# Reading a Binding Surface: A Two-Helix Minibinder on an Lrp/AsnC Family Regulator

## The surface being covered

The binder covers a patch where a helix of the target lies beside strand residues. The target is an Lrp/AsnC family transcriptional regulator, from a family of DNA-binding proteins found in bacteria and archaea; the chain used may be one domain of it.

Target sequence: MDKPMQKYLVLIKTRPGRGGEFWEDFQKIPDQPMNGVSIESSWSLYGYWDFLLLFQADSNENSLHFIGEVLRKVRGIAKTSTSPMTALKKFGKM

The 86-residue minibinder begins as this reference: MILTLWAIKKDGEEVLQTHNLDEVYKTEEEKKSQAVNFIGFMLFDFLDTDDMSSKDVLALAKEIYELAKNGRWVFPDGKGWVEIEQ

Folding the sequences together gives this model.
């Protein structure tokens, strides 16, 4: 039985001078940090936000568990902004 | 179902979000689940919940959902509210 996976975008702002702490903890997060959650990709950003994380979860509840028990335990985060995503139009190649 | 979230962050930034859940979700169960999820993210992203587990945040989000259906529910510190319009 296949469970549908929902996708979520997280924008992350690190505290000034704390990017190293963030990376030290963040790189230790496995691709599947918990049952029902899978990290799709992560990106370093130029601008106000410092990092972008895409993850999937088999339920809204598990998305909250990932944010609270895994992501927010990473040092150096000043704030996050988490958004569920709904597909509109897919451009180009994957 | 229209979910409205307002908060003042620690740095003074004001955030207002409005979600028309009827436009995206088909069942009442889906709408409730998504509304609770938005409230949970609000609790993590905009409010001071560093001392709360994700289980506690989820439980609180469910409670706020039920309260917000009966009129605008305002957080005790006054730095946020949630409103659900059927």
């Amino acid at each position: 039985m296949d469970k549908p996976m929902q996708k979520y975008l997280v924008l992350i702002k690190t505290r000034p001078g704390r990017g190293g702490e963030f990376w030290e903890d963040f790189q230790k997060i496995p691709d599947q940090p918990m049952n029902g959650v899978s990290i799709e990709s992560s990106w370093s950003l130029y601008g106000y936000w410092d990092f972008l994380l895409l993850f999937q979860a088999d339920s809204n509840e598990n998305s909250l568990h990932f944010i609270g028990e895994v992501l927010r335990k990473v040092r150096g985060i000043a704030k996050t902004s988490t958004s569920p995503m709904t597909a509109l139009k897919k451009f180009g190649k994957m | 179902m229209i979910l409205t979230l307002w908060a003042i962050k620690k740095d003074g930034e004001e955030v207002l979000q409005t979600h028309n859940l009827d436009e995206v979700y088909k069942t009442e169960e889906e709408k409730k689940s998504q509304a609770v999820n938005f409230i949970g993210f609000m609790l993590f992203d905009f409010l001071d919940t560093d001392d709360m587990s994700s289980k506690d945040v989820l439980a609180l989000a469910k409670e706020i959902y039920e309260l917000a259906k009966n009129g605008r529910w305002v957080f005790p510190d006054g730095k946020g509210w949630v409103e659900i319009e059927q």

A structure prediction model produced every pose and outcome here; nothing was measured, and whether any design really binds is unknown.

The target's helix offers Asn60, Glu61, Ser63, Leu64, His65, Ile67, Gly68, Glu69 and Arg72. Its strands add Tyr8 and the stretch from Lys79 to Pro84. The patch is therefore mixed: greasy around Leu64, Ile67 and Pro84, negative at Glu61 and Glu69, positive at Arg72 and Lys79. The binder meets it mainly with two helices and the loop between them. Each mutant below is compared with the current reference.

## Helix 1 against Asn60 and the greasy patch

What does N37R/F46Y do beside the target's Asn60? In the reference, binder Asn37 hydrogen-bonds to Asn60 and Ser63 and rests against Asn60. Phe46 has no steady target contact.

Prediction: the mutant is far inferior by the score, so the reference stays. The model settles on no trustworthy placement, leaving the new contacts unknown. Nothing here explains the drop or divides it between the two mutations.

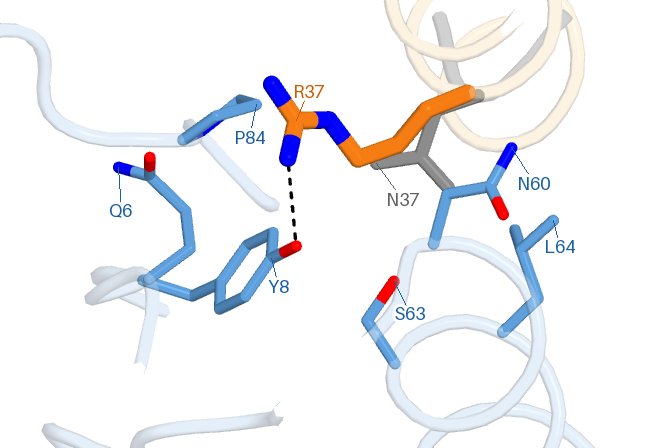
N37R near the target's Asn60, Ser63, Leu64 and Pro84, with the old side chain gray, the new one orange and the target's residues blue. Each close-up shows one of several predicted models, with close polar atoms joined by dashes; only those that persist from model to model count as bonds in the text.

How does the same arginine fare in N37R/K55D? Asn37 has the contacts just described, while Lys55, on helix 2, only grazes the target's His65.

Prediction: predicted binding is greatly reduced, and the reference is kept. Again the pose is too uncertain to read. The K55D mutation reverses a charge at the rim, but its share of the result cannot be separated from that of N37R.

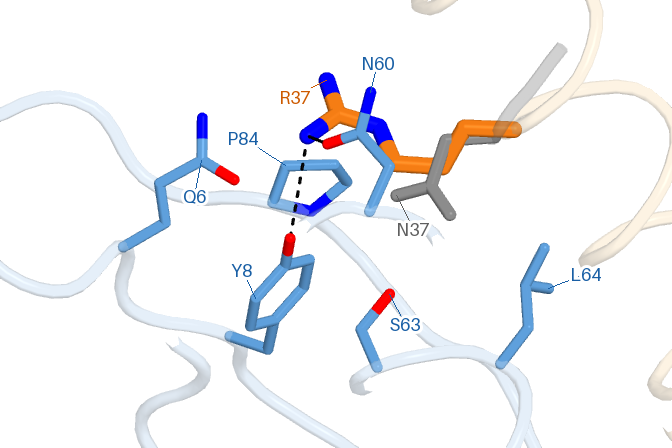
N37R near the target's Tyr8, Asn60, Ser63 and Pro84.

Can the two helices take N37D/L58W? Asn37 serves Asn60 and Ser63; Leu58, on helix 2, lies against the target's Glu61 and Leu64.

Prediction: far inferior by the score, with the reference unchanged. No reliable pose emerges. Tryptophan is much bulkier than leucine and may not fit at 58, though N37D could equally contribute.

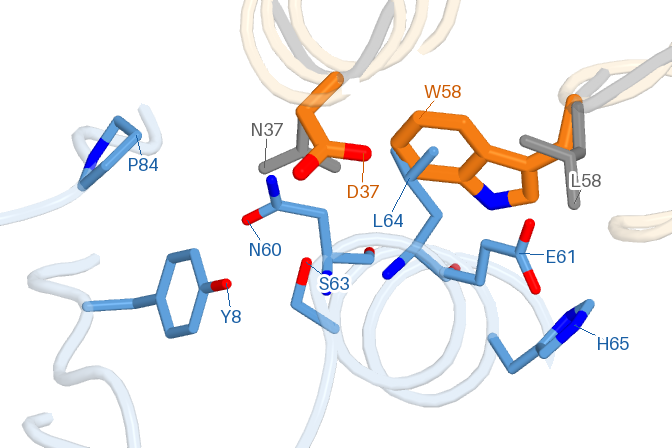
N37D and L58W, laid onto the earlier design's pose, near the target's Asn60, Glu61, Leu64 and His65.

What if three neighbours change together, as Q34W/F38L/F41A? Gln34 hydrogen-bonds to Asn60, and Phe38 sits on Pro84. Phe41 spreads over Tyr8, Ser63, Leu64, Ile67, Thr82 and Pro84.

Prediction: predicted binding falls sharply, so none of the three is carried forward. The contacts cannot be read with confidence. A likely contributor is F41A, since alanine is too small to replace phenylalanine's greasy cover, but the mutant does not isolate it.

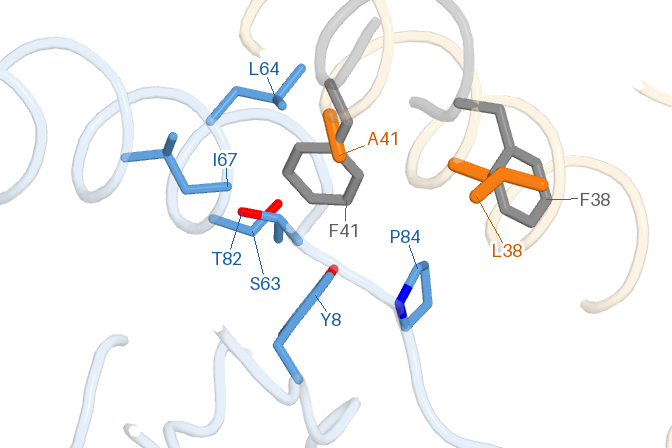
F41A and F38L near the target's Tyr8, Leu64, Ile67, Thr82 and Pro84.

## The strand contact, the loop and helix 2

How much rests on the polar groups changed in D45A/S54T? Asp45, on helix 1, hydrogen-bonds through its side chain to Thr80 and to the backbone of Thr82, and touches Thr80 and Ser81. Ser54, on helix 2, hydrogen-bonds to His65 and Glu69.

Prediction: the mutant is inferior by the score, and the reference remains. Its pose is unclear. Alanine's side chain cannot hydrogen-bond, which plausibly hurts at 45; the effect of the threonine is unresolved.

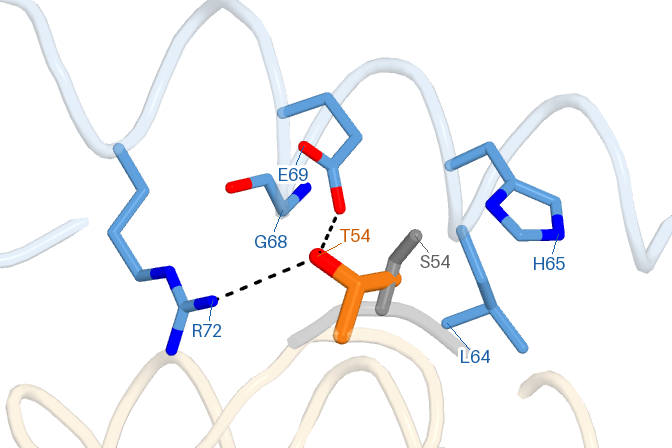
S54T near the target's His65, Gly68, Glu69 and Arg72.

Does the loop tolerate D50N/K55P? Asp50 forms a salt bridge with the target's Arg72, whereas Lys55 makes only slight contact with His65.

Prediction: predicted binding is reduced, and both mutations are dropped. No dependable pose shows what replaces the old contacts. Asparagine has no charge to pair with Arg72, a probable cost, but the proline's effect is not separated from it.

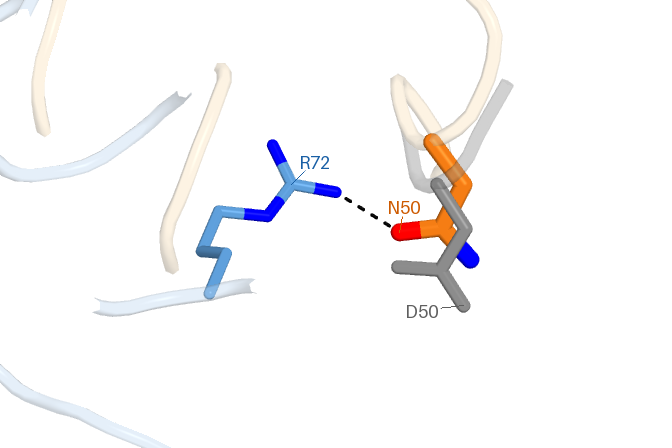
D50N near the target's Arg72.

What follows from K55D/L58I on helix 2? Lys55 is still a marginal contact at His65, and Leu58 covers Glu61 and Leu64.

Prediction: the mutant is superior by the score and becomes the reference, carrying both mutations. Ile58 keeps Glu61 and Leu64 and adds His65. Asp55 comes near Glu69, a like charge that offers no obvious benefit. Around Arg72, backbone hydrogen bonds from Thr49 and Met52 appear, while the one from Phe44 and the Asp50 salt bridge disappear. Ser54 exchanges its hydrogen bond to His65 for one to the backbone of Gly68. Isoleucine probably suits this spot because it stays greasy at leucine's size.

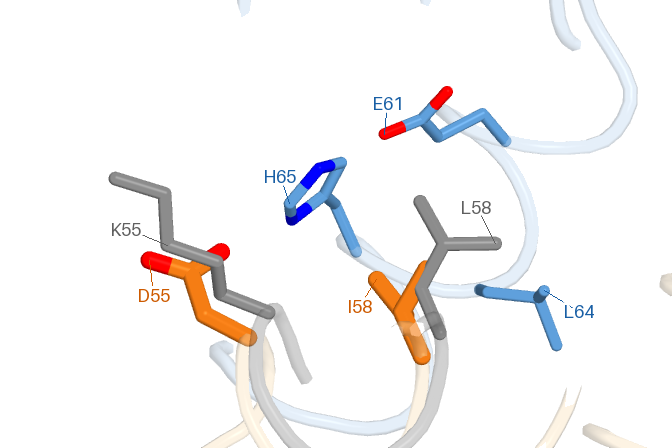
L58I and K55D near the target's Glu61, Leu64 and His65.

## The Asn60 edge and its neighbours

Is a shorter side chain enough in Q34N/W73Y? Gln34 hydrogen-bonds to Asn60 and touches Pro84. Trp73, in a loop, has no steady target contact.

Prediction: predicted binding is improved, and both mutations join the reference. Asn34 keeps the bond to Asn60 but gives up Pro84; Tyr73 still touches nothing steadily. Elsewhere Asn37 gains Leu64, Phe41 loses Ile67, and Ser54 loses a hydrogen bond to Arg72. These mixed changes do not explain the gain.

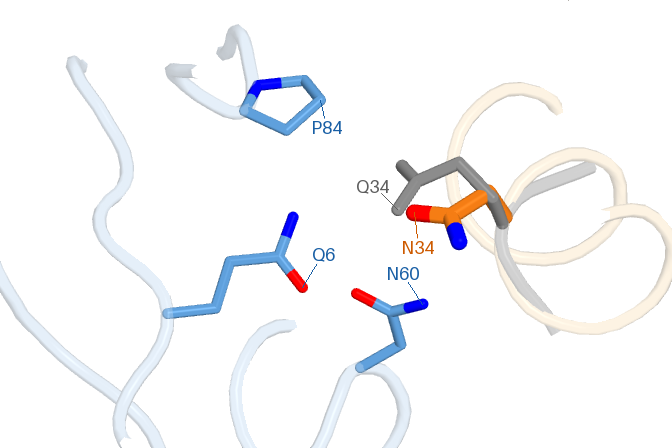
Q34N near the target's Gln6, Asn60 and Pro84.

What do three separated sites contribute in D11L/F44L/K62N? Asp11 pairs with the target's Lys79, and Lys62 with Glu61. Phe44 covers Leu64, Ile67, Gly68 and Arg72.

Prediction: far inferior by the score; the reference holds. The new arrangement cannot be trusted in detail. Two opposite-charge pairs and an aromatic ring are removed at once, so a combined loss is plausible, with no way to rank the parts.

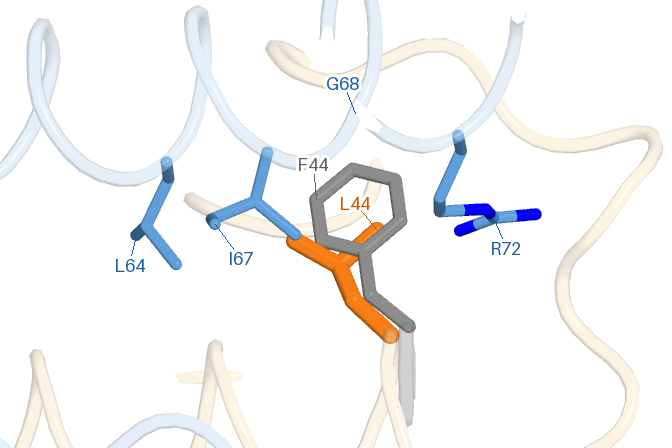
F44L near the target's Leu64, Ile67, Gly68 and Arg72.

Do smaller side chains serve in N37T/F38L? Asn37 hydrogen-bonds to Asn60 and Ser63 and rests on Asn60 and Leu64, while Phe38 lies on Pro84.

Prediction: predicted binding is essentially unchanged, so the reference is retained without these mutations. Thr37 loses the hydrogen bonds but still touches Asn60 and Leu64; Leu38 still covers Pro84. Phe41 gains Ser63 and Ile67, and Thr49 gains a hydrogen bond to Arg72, while Ile58 and Lys62 lose Glu61. The surviving contacts may be why little changes.

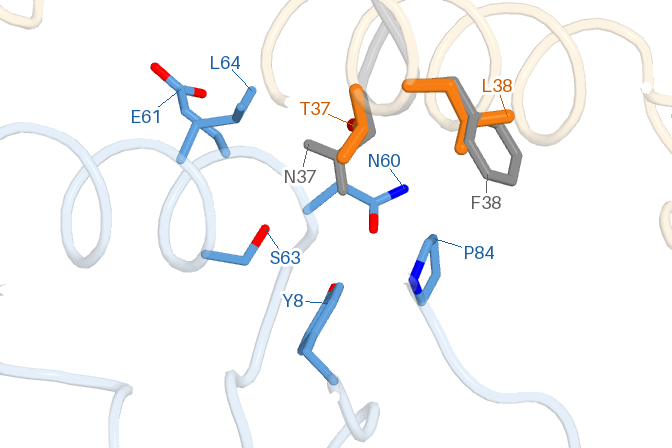
N37T and F38L near the target's Asn60, Ser63, Leu64 and Pro84.

Can an aromatic ring work at this edge, in N34F/K62A? Asn34 hydrogen-bonds to Asn60, and Lys62 forms a salt bridge with Glu61.

Prediction: the mutant is inferior by the score and is set aside. Phe34 lies against Gln6, Asn60 and Pro84, yet its side chain cannot hydrogen-bond to Asn60 as asparagine does. Ala62 reaches nothing. Phe41 gains Ile67 as Asn37 loses Leu64. Losing polar and charged partners probably outweighs the added greasy contact.

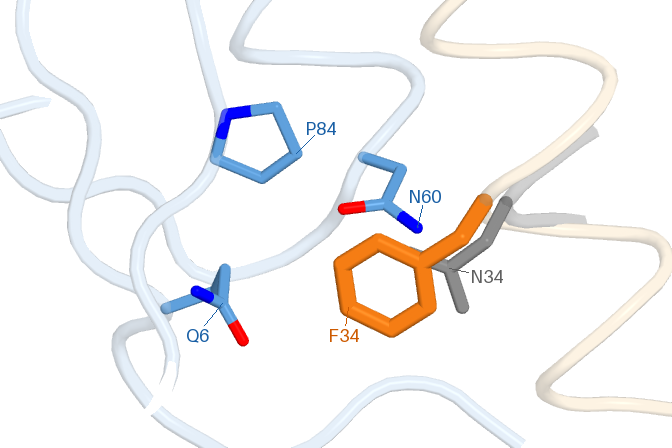
N34F near the target's Gln6, Asn60 and Pro84.

## From the strand to Tyr8

What does Asp45 supply that D45A/S53E would remove? Its side chain hydrogen-bonds to Thr80 and Thr82, including the backbone of Thr82, and touches Ser81. Ser53, in the loop, is only a faint contact for Arg72.

Prediction: predicted binding is reduced, leaving the reference as it was. Ala45 merely brushes Thr80, and Glu53 gains no firm hold on Arg72. Phe41 picks up Ser63 and Ile67. The lost hydrogen bonds at 45 are the likeliest cause, though S53E is not ruled out.

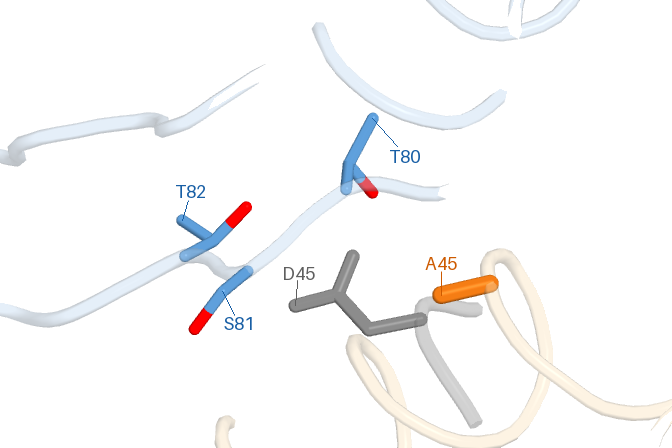
D45A near the target's Thr80, Ser81 and Thr82.

How does arginine behave in the newer reference, as V24T/N37R/T49S? Val24 grazes Thr86. Asn37 hydrogen-bonds to Asn60 and Ser63 and touches Asn60 and Leu64; Thr49 gives Arg72 a backbone hydrogen bond.

Prediction: the mutant is superior by the score, and all three mutations enter the reference. Arg37 hydrogen-bonds to Tyr8 and Asn60 and lies against both and Pro84. Ser49 keeps its backbone bond, while Thr24 has no steady contact. Ser54 shifts from Gly68 towards His65, and its backbone now bonds to Glu69. Arginine's longer polar chain probably helps by reaching Tyr8, but N37R also occurs in two far inferior mutants, so its value seems to depend on context.

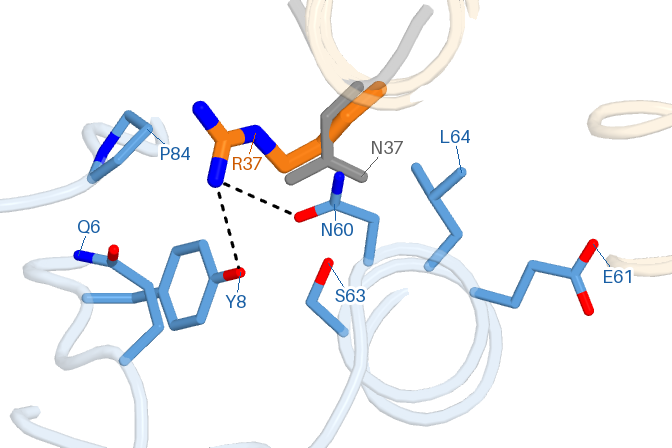
N37R near the target's Tyr8, Asn60, Leu64 and Pro84.

Are the acids replaceable in D11E/D45T? Asp11 pairs with Lys79; Asp45 hydrogen-bonds to Thr80 and Thr82 and rests on Thr80 and Ser81.

Prediction: inferior by the score, so neither mutation is kept. Glu11 has no steady contact despite its matching charge. Thr45 touches Lys79 and hydrogen-bonds to the backbone of Thr80, and Lys9 no longer sits near Lys79. The missing salt bridge to Lys79 is a reasonable suspect, alongside the altered contacts at 45.

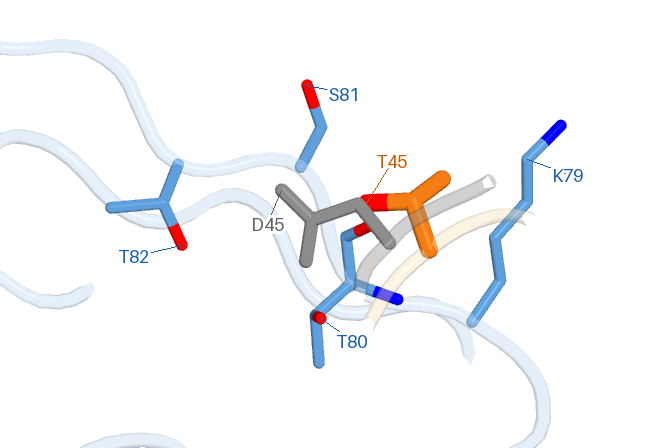
D45T near the target's Lys79, Thr80, Ser81 and Thr82.

How much greasy bulk does the centre need, judging by F41L/L43I? Phe41 covers Tyr8, Leu64, Thr82 and Pro84, while Leu43 makes no steady target contact.

Prediction: predicted binding is improved, and both mutations are carried forward. Leu41 holds Leu64, Thr82 and Pro84 but releases Tyr8; Ile43 remains without contact. Phe44 regains a backbone hydrogen bond to Arg72, Met52 loses its own, and Asp45 loses one to Thr82. Leucine seems large enough to keep the patch covered, although L43I may also matter.

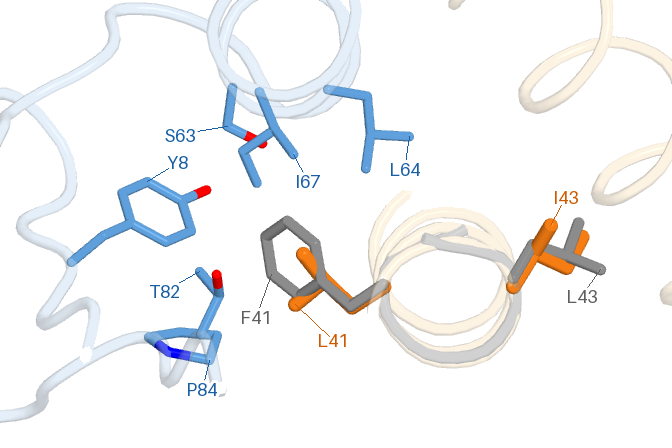
F41L and L43I near the target's Tyr8, Leu64, Thr82 and Pro84.

## Helix 2, the greasy centre and Arg72

Does helix 2 accept S53R/I58Y? Ser53 barely meets Glu69, and Ile58 covers Glu61, Leu64 and His65.

Prediction: predicted binding is reduced, and the reference stands. Tyr58 keeps only Glu61, Arg53 stays marginal, and Lys62 loses its salt bridge with Glu61. Tyrosine's larger, more polar side chain probably fits less well beside Leu64.

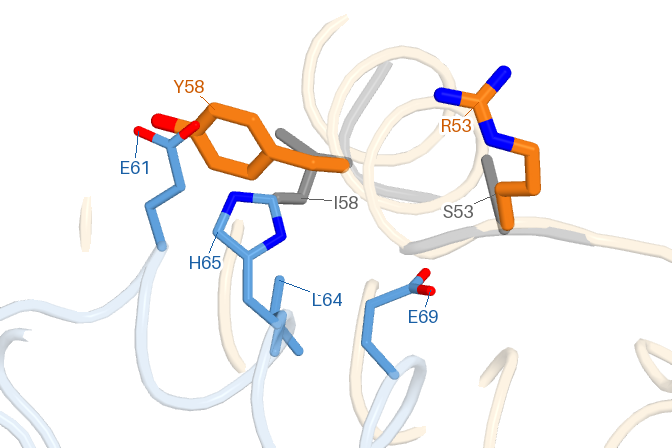
I58Y and S53R near the target's Glu61, Leu64, His65 and Glu69.

What does moving a negative charge do in D50N/S54D? Asp50 pairs with Arg72. Ser54 hydrogen-bonds to His65 and Glu69 and rests against both, with a further backbone bond to Glu69.

Prediction: the mutant is far inferior by the score and is not adopted. Asn50 only skims Arg72. Asp54 keeps a hydrogen bond to His65 and touches Gly68, but sits near the like-charged Glu69. Met52 gains a backbone bond to Arg72 as Phe44 loses one. Less favourable charge pairing is the likely reason, without a verdict on either mutation alone.

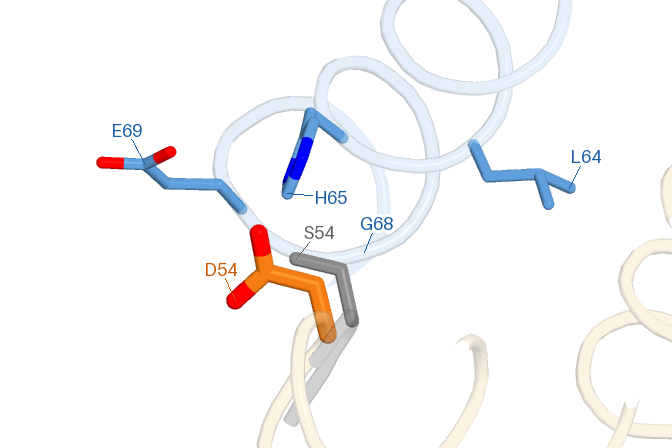
S54D near the target's His65, Gly68 and Glu69.

Can the greasy centre take polar groups, as in L41E/F44Y? Leu41 covers Leu64, Thr82 and Pro84. Phe44 lies on Leu64, Ile67, Gly68 and Arg72, with a backbone bond to Arg72.

Prediction: predicted binding drops by a large margin, so the reference persists. Glu41 touches only Thr82. Tyr44 retains Phe44's contacts and adds a hydrogen bond to the backbone of Leu64. Arg37 loses Tyr8 but gains Leu64, and Ser33 loses a backbone bond to Asn60. A charged glutamate in a greasy patch is the more likely problem.

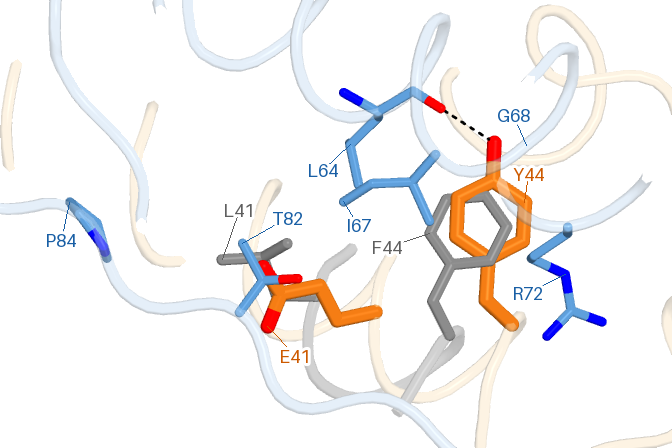
F44Y and L41E near the target's Leu64, Ile67, Arg72, Thr82 and Pro84.

Will a neutral, longer side chain do in D45Q/D55S? Asp45 hydrogen-bonds to Thr80 and the backbone of Thr82 and touches Thr80 and Ser81. Asp55 is a marginal neighbour of His65.

Prediction: far inferior by the score; the reference is unchanged. Gln45 hydrogen-bonds to Thr82 but gives up Thr80, and Ser55 remains marginal. At Arg72, the Phe44 backbone bond, the Ser49 side-chain bond and the Asp50 salt bridge all vanish. That loss probably matters, though which mutation causes it is unclear.

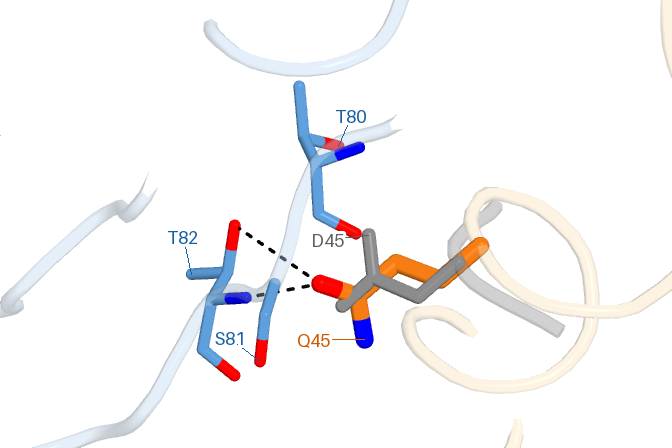
D45Q near the target's Thr80, Ser81 and Thr82.

## The design that results

The last reference is the overall best, far superior to the starting design by the score. It carries K55D/L58I, Q34N/W73Y, V24T/N37R/T49S and F41L/L43I.

Final binder sequence: MILTLWAIKKDGEEVLQTHNLDETYKTEEEKKSNAVRFIGLMIFDFLDSDDMSSDDVIALAKEIYELAKNGRYVFPDGKGWVEIEQ

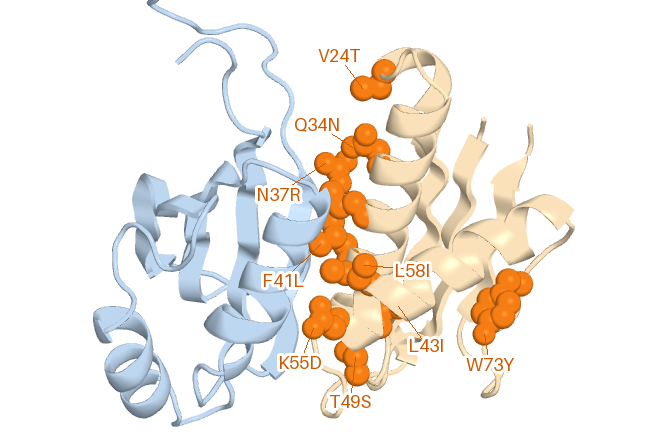
The whole final complex, with the target pale blue, the binder pale orange, and side chains that differ from the start as orange spheres.

## What this target wants from a binder

The predictions favor a greasy centre on helix 1. Position 41 does well with leucine, while alanine and glutamate appear only in far inferior mutants. Phenylalanine at 44 is the safest choice, since leucine and tyrosine there both come with large losses, never in isolation. Position 38 seems to accept phenylalanine or leucine over Pro84.

Around that centre, polar side chains need specific partners. Aspartate at 45 is the clearest preference: alanine, threonine and glutamine all accompany reduced predicted binding. Asparagine at 34 suits Asn60 better than the bulky aromatics tried. Arginine at 37 can reach Tyr8, but only one of its three backgrounds favors it.

Charges should match their surroundings: aspartate at 11 for Lys79, aspartate at 50 for Arg72, and lysine at 62 for Glu61. Every replacement tried at these positions scores worse, always with companion mutations. On helix 2, isoleucine at 58 and serine at 54 are favored. The things to avoid are bulky aromatics at 58, extra negative charge at 54 beside Glu69, and charge within the greasy centre.